Q: The target is a dienelactone hydrolase domain-containing protein from Bacteria. Its sequence is: MAETIPHIVAPNDPALVSEMIEFPGGAGSVKAYLSRPKDGKNLGTVIVIHENRGLVDHIKDVARRFAKDGFAALAVDLMSRIGGSDQFKTPEEAIEAIKKITGNIVVEDLTSAVAYLKKQSFVNGRVGVVGYCWGGGNSLNFATKCKDLNAAVVYYGRNPDPLDQVQNIPCPLMGNYGADDPNIMPGVEPLKAALQKFGKNFDIKVYPGAKHAFNNNTNADRYHPEAAKDAWARTVSFFKKNLAG
The starting binder, a 73-residue minibinder, is: MARYFDPNNREQRRYERALKRYAKRGDAARSRRVLEDLFARHPEVRAKVSEAFGLTRFNDLFDFFWDLAEYSP

Predicted complex (target, then binder):
């Protein structure tokens, strides 16, 4: 029997308010999963950007993990313009469909997500972004385009093109990479060099023995528990420091 | 992924199977070489994907096939 890897934070965790919401985006409604501490006030906020399969249960679990650590987390469904992630029946369908979601569409809808978060009564106005795989690349790209970000985190994502766009990043950047990720690793040293060239505040860690998608505990072939735990602790500490009101 | 390969072309089917195998094993170096060889011998496969999705750079095409191959049966 294929294992059902349990959620780290259950969807019905009584300490959280977790729900699907919508907000106006660049061309229509954008769906998102909002998770926050039940009685939380003045919360720093974290936008969570999904992998190339869309807003799946793993990413909703990531949002709940941030909520358990005291953030209002918004996992944006960046496939909303093509009907939303839930209309794709297989990972392959989602992977093909997401190729139609271009970088400018992502930036528009994430900009709307920032605006949405800043209007909520339970937030302190500070916004971070984190993304995984496809979303890691988009987290980094969004940081080059949005002046309102206070922190950006990349998990195993591609660099922006052109790379010199990193000069526009307005906030501290953290990167989490697996050493056994041959498609992503060639970009890590060039990224560091560009960030140094433009005097950016960054902290990049490469995890020995970790593959692409090492944070995804629903993928037994990729999940690396030790790297995932360390990267999570680093990311939460980074967001607590940079998103404090 | 099969829709981008000619089902009546044995050589293309062999490339497809190799791409699937190397992606599931995490062997990007061999997968890249297979894809380069496929594109050289069967440029129509590259053209189908480029036309459908606007992907022109090799690395973008590689990512497309890599991601699909990992989840293909």
């Amino acid at each position: 029997m294929a294992e059902t890897i349990p959620h780290i934070v259950a969807p019905n965790d009584p300490a959280l308010v977790s729900e699907m919401i919508e907000f106006p985006g660049g061309a229509g409604s954008v769906k998102a999963y909002l998770s926050r501490p039940k009685d939380g006030k003045n919360l720093g906020t974290v936008i969570v950007i999904h992998e190339n399969r869309g807003l799946v249960d793993h990413i909703k679990d990531v949002a709940r993990r941030f909520a358990k650590d005291g953030f209002a987390a918004l996992a944006v469904d960046l496939m909303s313009r093509i009907g939303g992630s839930d209309q794709f029946k297989t990972p392959e369908e989602a992977i093909e469909a997401i190729k139609k979601i271009t970088g400018n569409i992502v930036v528009e809808d994430l900009t709307s997500a920032v605006a949405y978060l800043k209007k909520q009564s339970f937030v302190n106005g500070r916004v971070g972004v984190v993304g995984y795989c496809w979303g890691g690349g988009n987290s980094l790209n969004f940081a080059t385009k949005c002046k309102d970000l206070n922190a950006a985190v990349v998990y195993y994502g591609r660099n922006p093109d052109p790379l010199d766009q990193v000069q526009n990043i307005p906030c501290p950047l953290m990167g989490n990479y697996g050493a056994d990720d041959p498609n992503i690793m060639p970009g890590v040293e060039p990224l560091k060099a560009a960030l140094q060239k433009f005097g950016k505040n960054f902290d990049i860690k490469v995890y020995p023995g970790a593959k692409h998608a090492f944070n995804n505990n629903t993928n037994a072939d990729r999940y690396h528990p030790e790297a995932a735990k360390d990267a999570w602790a680093r990311t939460v500490s980074f967001f607590k420091k940079n998103l404090a009101g | 992924m099969a829709r981008y390969f000619d089902p009546n072309n044995r050589e293309q089917r062999r490339y497809e199977r190799a791409l699937k195998r190397y992606a599931k094993r995490g062997d990007a170096a061999r997968s890249r070489r297979v894809l380069e060889d496929l594109f050289a011998r069967h440029p129509e496969v590259r053209a189908k994907v480029s036309e459908a999705f606007g992907l022109t750079r090799f690395n973008d095409l590689f990512d497309f096939f890599w991601d699909l191959a990992e989840y293909s049966p």

A: The structures and binding effects discussed here are all computational predictions; no experimental measurement went into them.

Q: Describe the change in predicted affinity resulting from Asp37→Arg plus Phe62→Leu plus Ser72→Ala. In the binder, Asp37 sits on helix 2 without a steady target contact, Phe62 on helix 4 packs against the target's Asn183, and Ser72, in the loop near the end of the chain, hydrogen-bonds through its backbone to the target's Glu92.

A: Predicted affinity rises, so all three substitutions join the template. The contacts don't explain the gain: Arg37 still touches nothing steadily, Leu62 only grazes Asn183, and Ala72 keeps just a marginal contact with Glu92. Since the three arrive together, none can be credited alone.

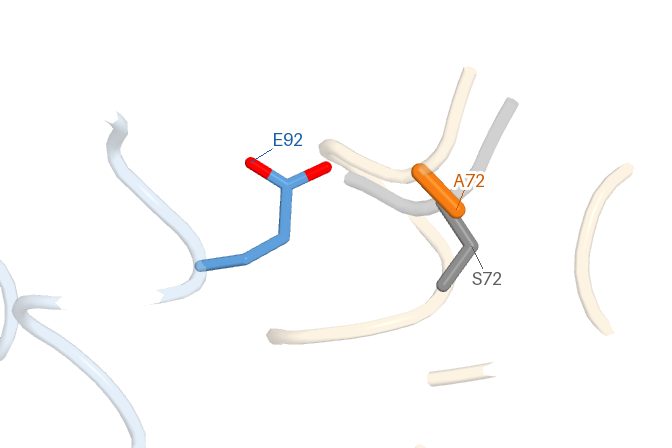
Close-up of Ser72→Ala beside the target's Glu92, with the old side chain in gray, the new one in orange and the target in blue. Throughout, dashed lines are the polar contacts of just the one model drawn; a bond that most other predictions lack is treated as absent in the text.

Q: Estimate whether Arg3→Leu plus Leu55→Met plus Arg57→Ala improves, impairs, or maintains binding. All three are binder loop positions. Arg3 forms a salt bridge with the target's Glu96, Leu55 has no steady contact, and Arg57 lies at the edge of reach of the target's Asp161.

A: Likely impairs, and by a large margin; the template stays as it was. The variant has no dependable predicted pose, so its new contacts can't be read. Removing two positive charges that face acidic target residues may contribute, but the substitutions are not separated.

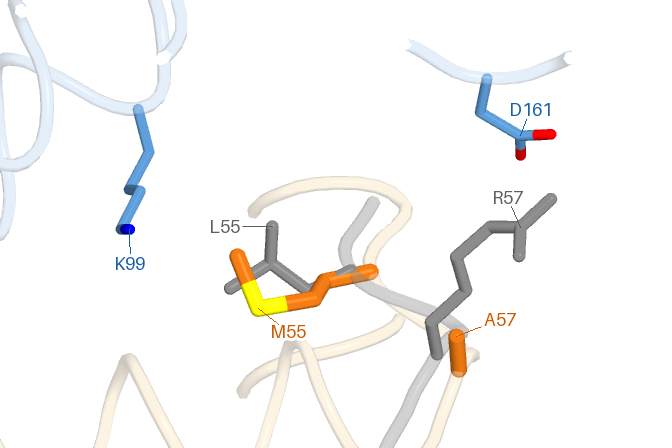
Close-up of Leu55→Met and Arg57→Ala, with the target's Lys99 and Asp161.

Q: Tell me what Asn59→Asp does to affinity for the target. Asn59 is on the binder's helix 4 and makes no steady contact in the template.

A: The prediction is that it lowers it, plainly but not drastically, so Asn59 is retained. Asp59 does gain packing and a salt bridge with the target's Arg158, as opposite charges would allow. Elsewhere, the backbone hydrogen bond from the binder's Ala23 to the target's Arg222 disappears. That loss may outweigh the gain, though the contacts alone don't settle it.

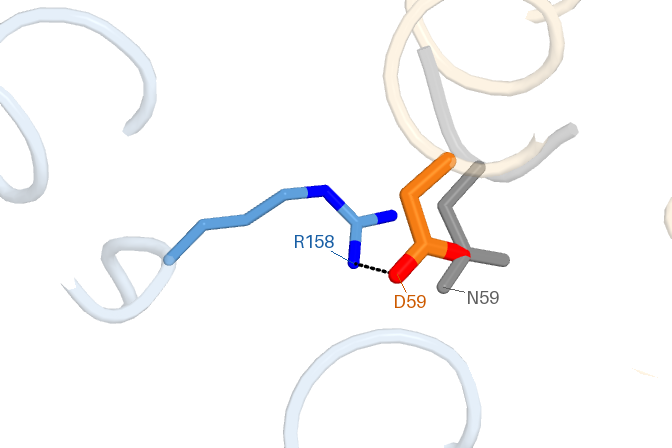
Close-up of Asn59→Asp beside the target's Arg158.

Q: How would you describe the impact of Asp67→Glu plus Leu68→Asn plus Glu70→Trp on binding? These are neighbours on the binder's helix 4. Asp67 hydrogen-bonds to the target's Asn52 and packs on Ile95; Leu68 packs on Glu92 and Ile95; Glu70 hydrogen-bonds to Asn219 and forms a salt bridge with Arg222.

A: Strongly negative, most likely, and none of it is carried forward. The model can't place this variant reliably. One plausible factor is that Trp70 has no negative charge to pair with the target's Arg222, but the other two substitutions could matter as much.

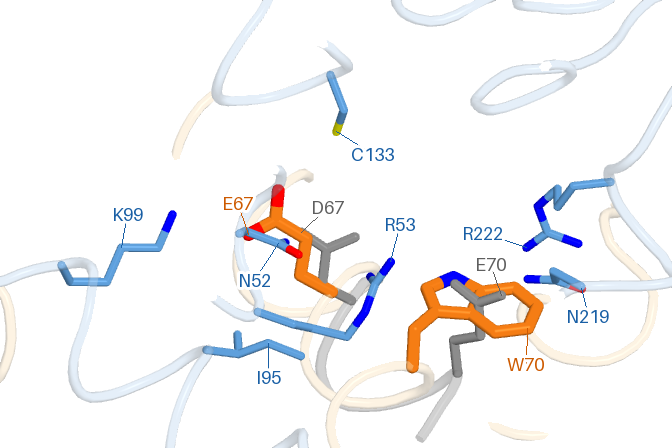
Close-up of Asp67→Glu and Glu70→Trp laid onto the earlier design's pose, with the target's Asn52, Ile95, Asn219 and Arg222 among the residues drawn.

Q: Does Phe53→Ala weaken binding? Phe53, on the binder's helix 3, packs against the target's Glu96 and Lys99.

A: Yes, it is predicted to, and severely; Phe53 stays. No trustworthy interface remains in the model. This is a single substitution, so the loss traces to this position: alanine is probably too small to replace the broad aromatic surface lying against Glu96 and Lys99.

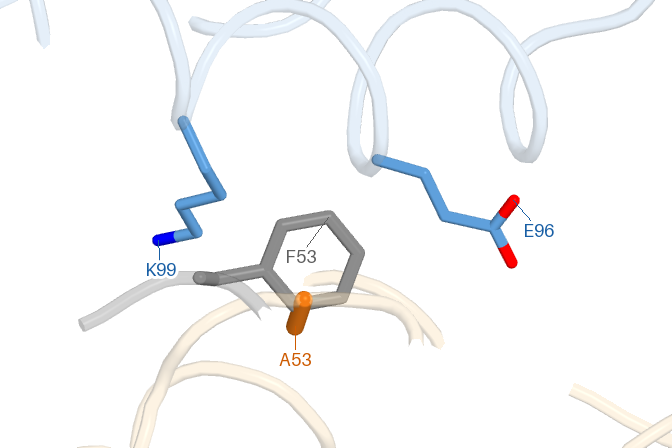
Close-up of Phe53→Ala beside the target's Glu96 and Lys99.

Q: Describe the change in predicted affinity resulting from Asp60→Glu plus Asp67→Asn plus Leu68→Tyr. All are on the binder's helix 4. Asp60 has no steady contact, Asp67 hydrogen-bonds to the target's Asn52 and packs on Ile95, and Leu68 packs on Glu92 and Ile95.

A: Predicted affinity falls steeply, and the template is unchanged. The binding pose becomes too uncertain to list new contacts. Tyr68 is bulkier and more polar than leucine, which may suit its place against Ile95 poorly, but this variant can't separate that from the loss of charge at position 67.

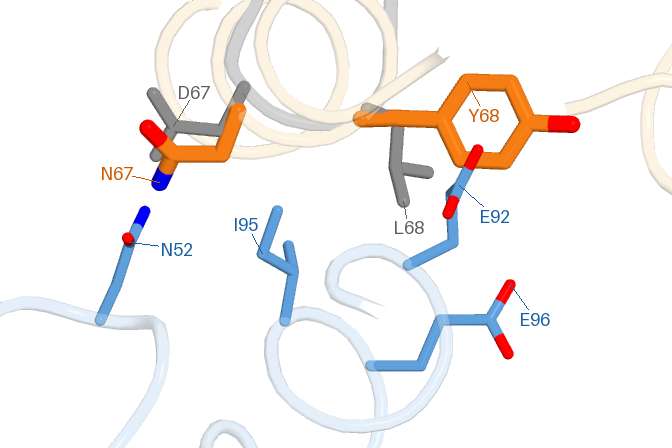
Close-up of Asp67→Asn and Leu68→Tyr laid onto the earlier design's pose, with the target's Asn52, Glu92, Ile95 and Glu96.

Q: Estimate whether Ala23→Val plus Arg57→Trp plus Tyr71→Leu improves, impairs, or maintains binding. Ala23, on the binder's helix 1, hydrogen-bonds through its backbone to the target's Arg222. Arg57, in a loop, is only marginally in contact with Asp161. Tyr71, on helix 4, hydrogen-bonds to Arg53 and packs on Arg53, Pro91 and Ile95.

A: Likely impairs, again heavily, so all three original residues remain. The prediction offers no firm arrangement for the variant. Leu71 lacks the hydroxyl and the aromatic ring of tyrosine, a reasonable partial explanation, but the blame can't be divided among the three.

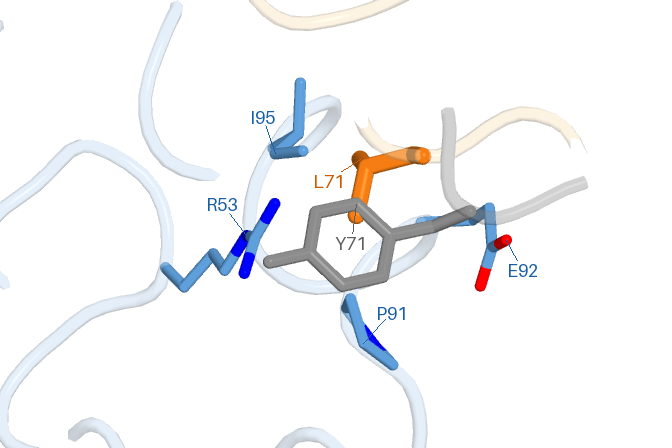
Close-up of Tyr71→Leu, with the target's Arg53, Pro91, Glu92 and Ile95.

Q: Tell me what Leu68→His does to affinity for the target. Leu68, on the binder's helix 4, packs on the target's Glu92 and Ile95.

A: It is expected to lower it greatly, and Leu68 is kept. The complex loses its well-defined pose. With nothing else altered, position 68 itself is clearly sensitive; histidine's polar ring is probably a poor substitute for a greasy side chain against Ile95.

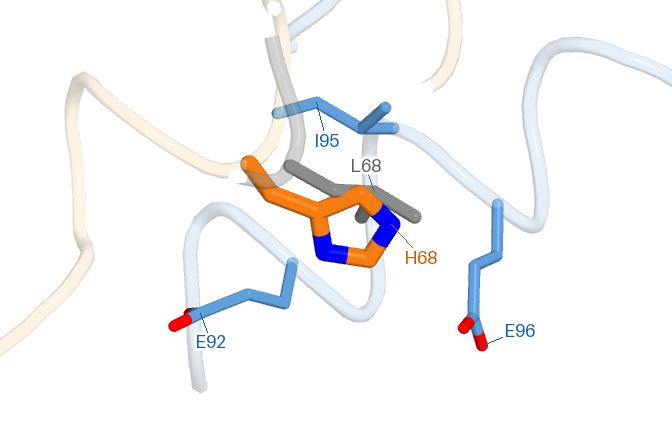
Close-up of Leu68→His laid onto the earlier design's pose, with the target's Glu92, Ile95 and Glu96.

Q: How would you describe the impact of Tyr4→Lys plus Phe53→Lys plus Asp67→Asn on binding? In the binder, Tyr4 is in the loop at the start of the chain, where it hydrogen-bonds to and packs on the target's Glu96. Phe53 on helix 3 packs on Glu96 and Lys99, and Asp67 on helix 4 hydrogen-bonds to Asn52 and packs on Ile95.

A: Negative, most likely, and markedly so; the template holds. No contact of the new residues can be trusted. Two aromatic side chains are lost, and Lys53 would put a positive charge near the target's Lys99, which may add repulsion. The individual shares remain unknown.

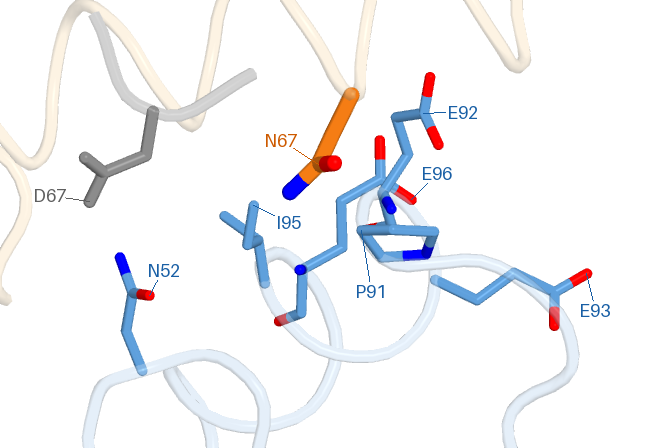
Close-up of Asp67→Asn laid onto the earlier design's pose, with the target's Asn52, Ile95 and Glu96 among the residues drawn.

Q: Does Trp66→Tyr weaken binding? Trp66, on the binder's helix 4, packs on the target's Arg222.

A: No, the prediction is that it strengthens it, and Tyr66 enters the template. Tyr66 still packs on Arg222 and adds a hydrogen bond to it, while the binder's Glu70 now packs there too. The likely benefit is a smaller aromatic residue whose hydroxyl offers a polar contact that tryptophan did not make.

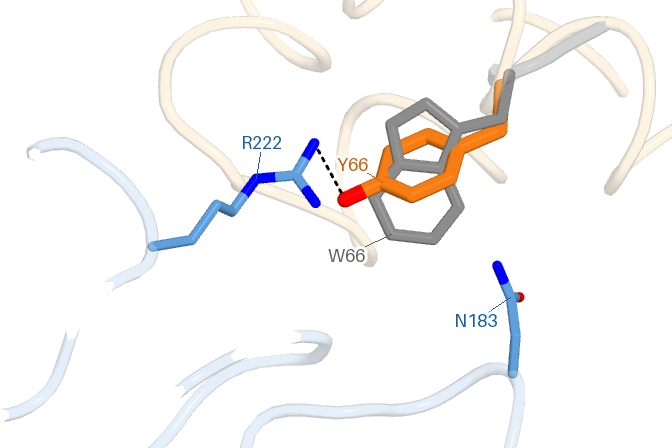
Close-up of Trp66→Tyr, with the target's Asn183 and Arg222.

Q: Describe the change in predicted affinity resulting from Leu68→Met on this updated template. Leu68 still packs on the target's Glu92 and Ile95.

A: Predicted affinity rises, and Met68 is carried forward. It retains both contacts and also packs on Glu96. Methionine is nonpolar like leucine but longer and more flexible, which probably lets it cover more of the target's helix.

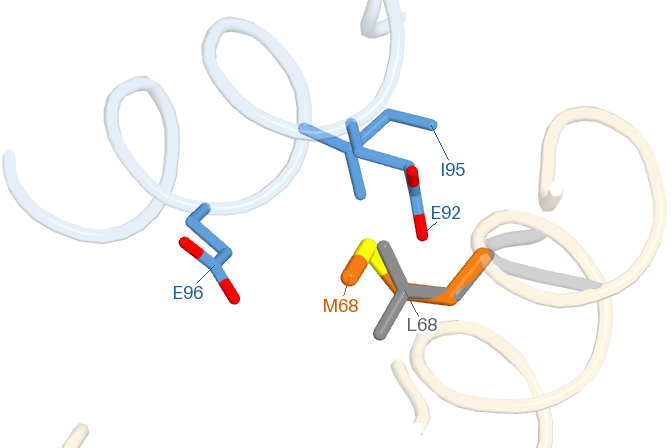
Close-up of Leu68→Met, with the target's Glu92, Ile95 and Glu96.

Q: Estimate whether Ala72→Arg improves, impairs, or maintains binding. Ala72, in the binder's closing loop, has only a slight contact with the target's Glu92.

A: Likely impairs, by a wide margin, so Ala72 remains. The modelled interface is no longer well defined. Charge alone would favor arginine near Glu92, so the side chain's size is the likelier problem, although the contacts can't confirm it.

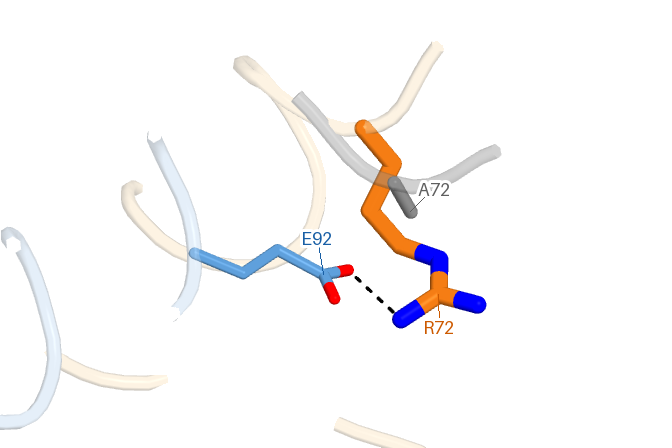
Close-up of Ala72→Arg beside the target's Glu92.

Q: Tell me what Phe64→Tyr does to affinity for the target. Phe64, on the binder's helix 4, packs on the target's Glu96 and Lys99.

A: It is predicted to lower it sharply, and Phe64 stays in place. The variant yields no pose worth relying on. The two side chains differ only by a hydroxyl group, so this position probably has little tolerance for added polarity or the small extra bulk.

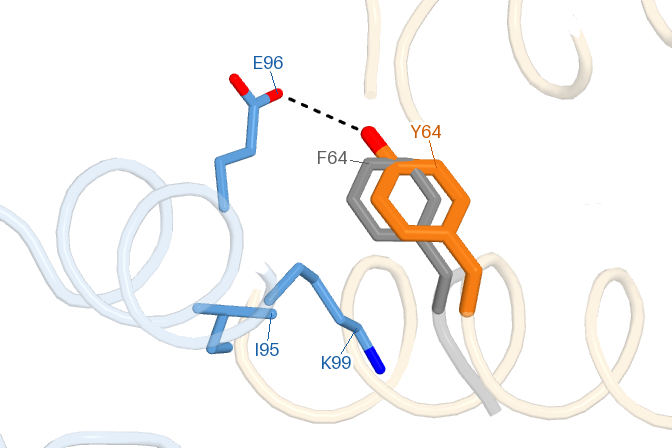
Close-up of Phe64→Tyr, with the target's Ile95, Glu96 and Lys99.

Q: How would you describe the impact of Asn59→Ile plus Glu70→Leu plus Ala72→Lys on binding? In the current template, the binder's Asn59 packs on the target's Arg158. Glu70 hydrogen-bonds to Asn219 and both packs on and forms a salt bridge with Arg222. Ala72 lies at the margin of Glu92.

A: Negative, most likely, with a large drop; nothing is adopted. The predicted placement breaks down. Leu70 can't supply the negative charge that pairs with Arg222, a plausible contribution, but three simultaneous substitutions leave the cause unresolved.

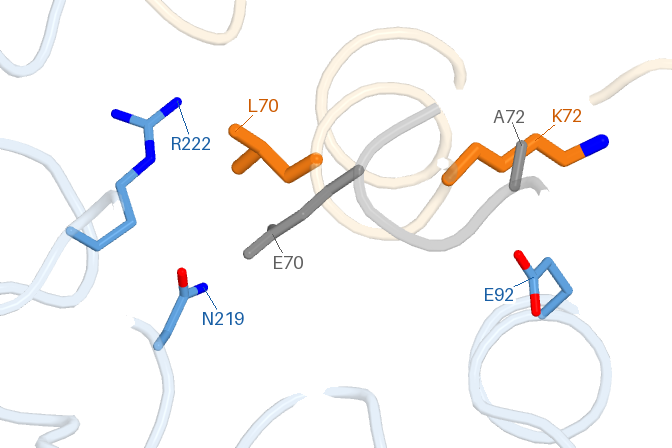
Close-up of Glu70→Leu and Ala72→Lys, with the target's Glu92, Asn219 and Arg222.

Q: Does Met68→Tyr weaken binding? Met68 now packs on the target's Glu92, Ile95 and Glu96.

A: Yes, very substantially in the prediction, and Met68 is retained. The pose is lost to uncertainty. Here tyrosine is tested at position 68 by itself, and its rigid, more polar ring probably can't replace methionine's flexible nonpolar chain.

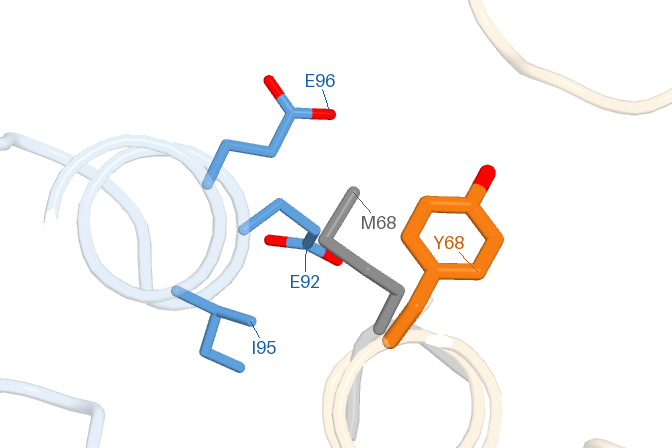
Close-up of Met68→Tyr, with the target's Glu92, Ile95 and Glu96.

Q: Describe the change in predicted affinity resulting from Phe53→Leu plus Asn59→Tyr plus Asp63→Thr. In the binder, Phe53 on helix 3 packs on the target's Glu96 and Lys99. On helix 4, Asn59 packs on Arg158, and Asp63 packs on and forms a salt bridge with that same arginine.

A: Predicted affinity falls a long way, leaving the template alone. The new residues have no reliably modelled contacts. Thr63 removes the negative charge facing Arg158, which is likely unhelpful, but the changes at 53 and 59 prevent a firm assignment.

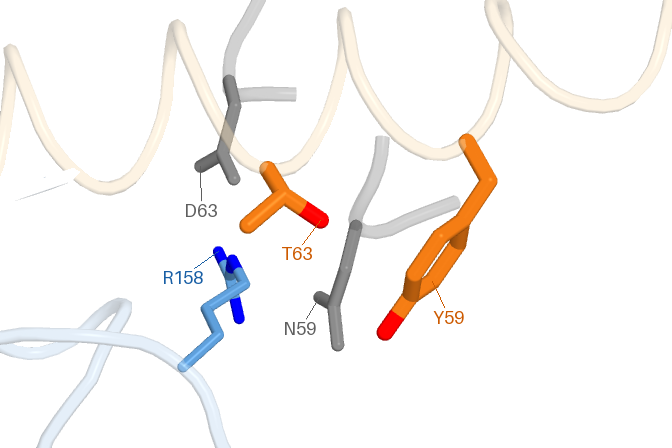
Close-up of Asn59→Tyr and Asp63→Thr laid onto the earlier design's pose, with the target's Arg158.

Q: Estimate whether Lys24→Ala plus Phe64→Asn plus Ala72→Tyr improves, impairs, or maintains binding. The binder's Lys24, on helix 1, has a faint contact with the target's Asp221. Phe64 on helix 4 packs on Glu96 and Lys99, and Ala72 in the closing loop just reaches Glu92.

A: Likely impairs, and badly; the template is not altered. The variant fails to give a settled interface. Asn64 is smaller and polar where an aromatic surface had been packing, a probable factor, though its share can't be measured here.

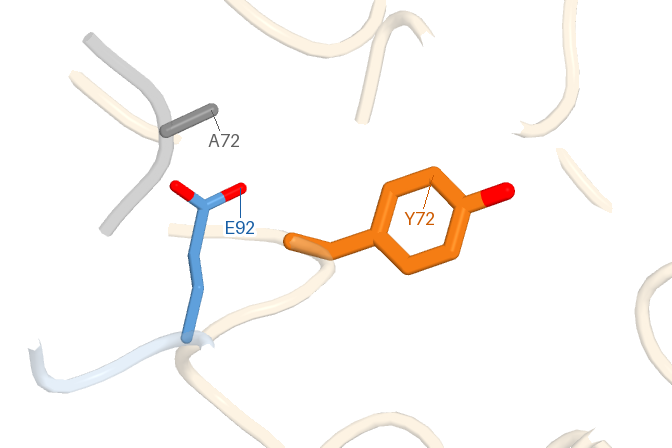
Close-up of Ala72→Tyr laid onto the earlier design's pose, with the target's Glu92.

Q: Tell me what Asn59→Asp does to affinity for the target when it is made on the present template, where Asn59 packs on Arg158.

A: It is predicted to leave it about unchanged, so the template keeps Asn59. Asp59 still packs on Arg158 and adds a salt bridge. Meanwhile, the binder's Arg57 loses its salt bridge with the target's Asp161, and Asp67 no longer packs on Asn52. The gain and losses may roughly cancel.

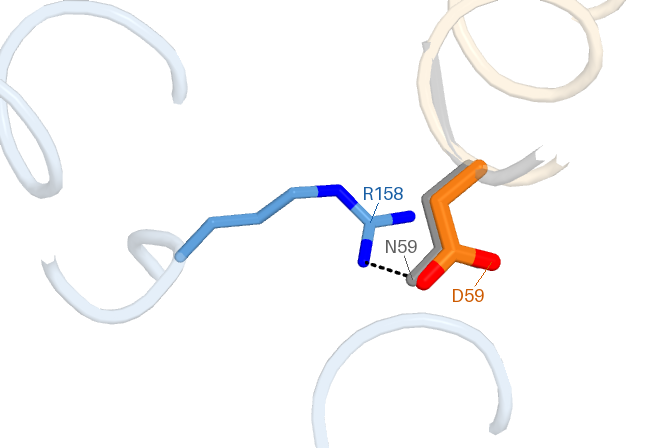
Close-up of Asn59→Asp on the later template, beside the target's Arg158.

Q: Which design is the overall best, and how does it differ from the start?

A: It is the template carrying Asp37→Arg, Phe62→Leu, Trp66→Tyr, Leu68→Met and Ser72→Ala. Its predicted affinity is far better than the starting design's, and its modelled interface is confident. Its sequence is: MARYFDPNNREQRRYERALKRYAKRGDAARSRRVLERLFARHPEVRAKVSEAFGLTRFNDLLDFFYDMAEYAP

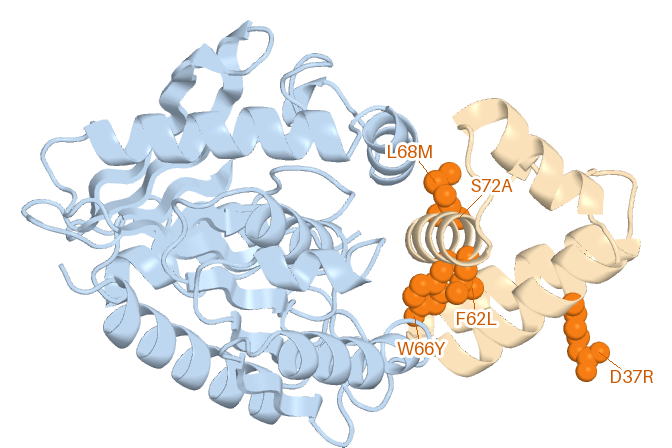
The whole final complex, with the target in pale blue, the binder in pale orange and the side chains that differ from the start as orange spheres.

Q: What, then, does this target want from a binder?

A: The predictions favor a nonpolar and aromatic patch against the target helix that carries Glu92, Ile95, Glu96 and Lys99. Position 68 wants a flexible, nonpolar side chain: methionine does better than leucine, while histidine and tyrosine each fail alone. Phe53 and Phe64 should stay, since Phe53→Ala and Phe64→Tyr are each very damaging by themselves.

Around that patch, charges should be matched. Asp63 faces Arg158, Glu70 faces Arg222, and Arg3 faces Glu96; keeping these pairs is sensible, though they were only disturbed in combinations. The same doubt covers Tyr4, Asp67 and Tyr71, whose polar and packing contacts look useful. At position 66, tyrosine is favored over tryptophan, probably for its added hydrogen bond to Arg222.

Position 72 seems to want a small residue. Arginine is harmful there alone, and lysine and tyrosine appear only in failing combinations. At position 59, a new salt bridge does not guarantee a gain: aspartate is worse on one template and neutral on another. The main things to avoid are polar replacements in the packed patch, bulk at position 72, and judging a substitution by one new contact while ignoring what is lost elsewhere.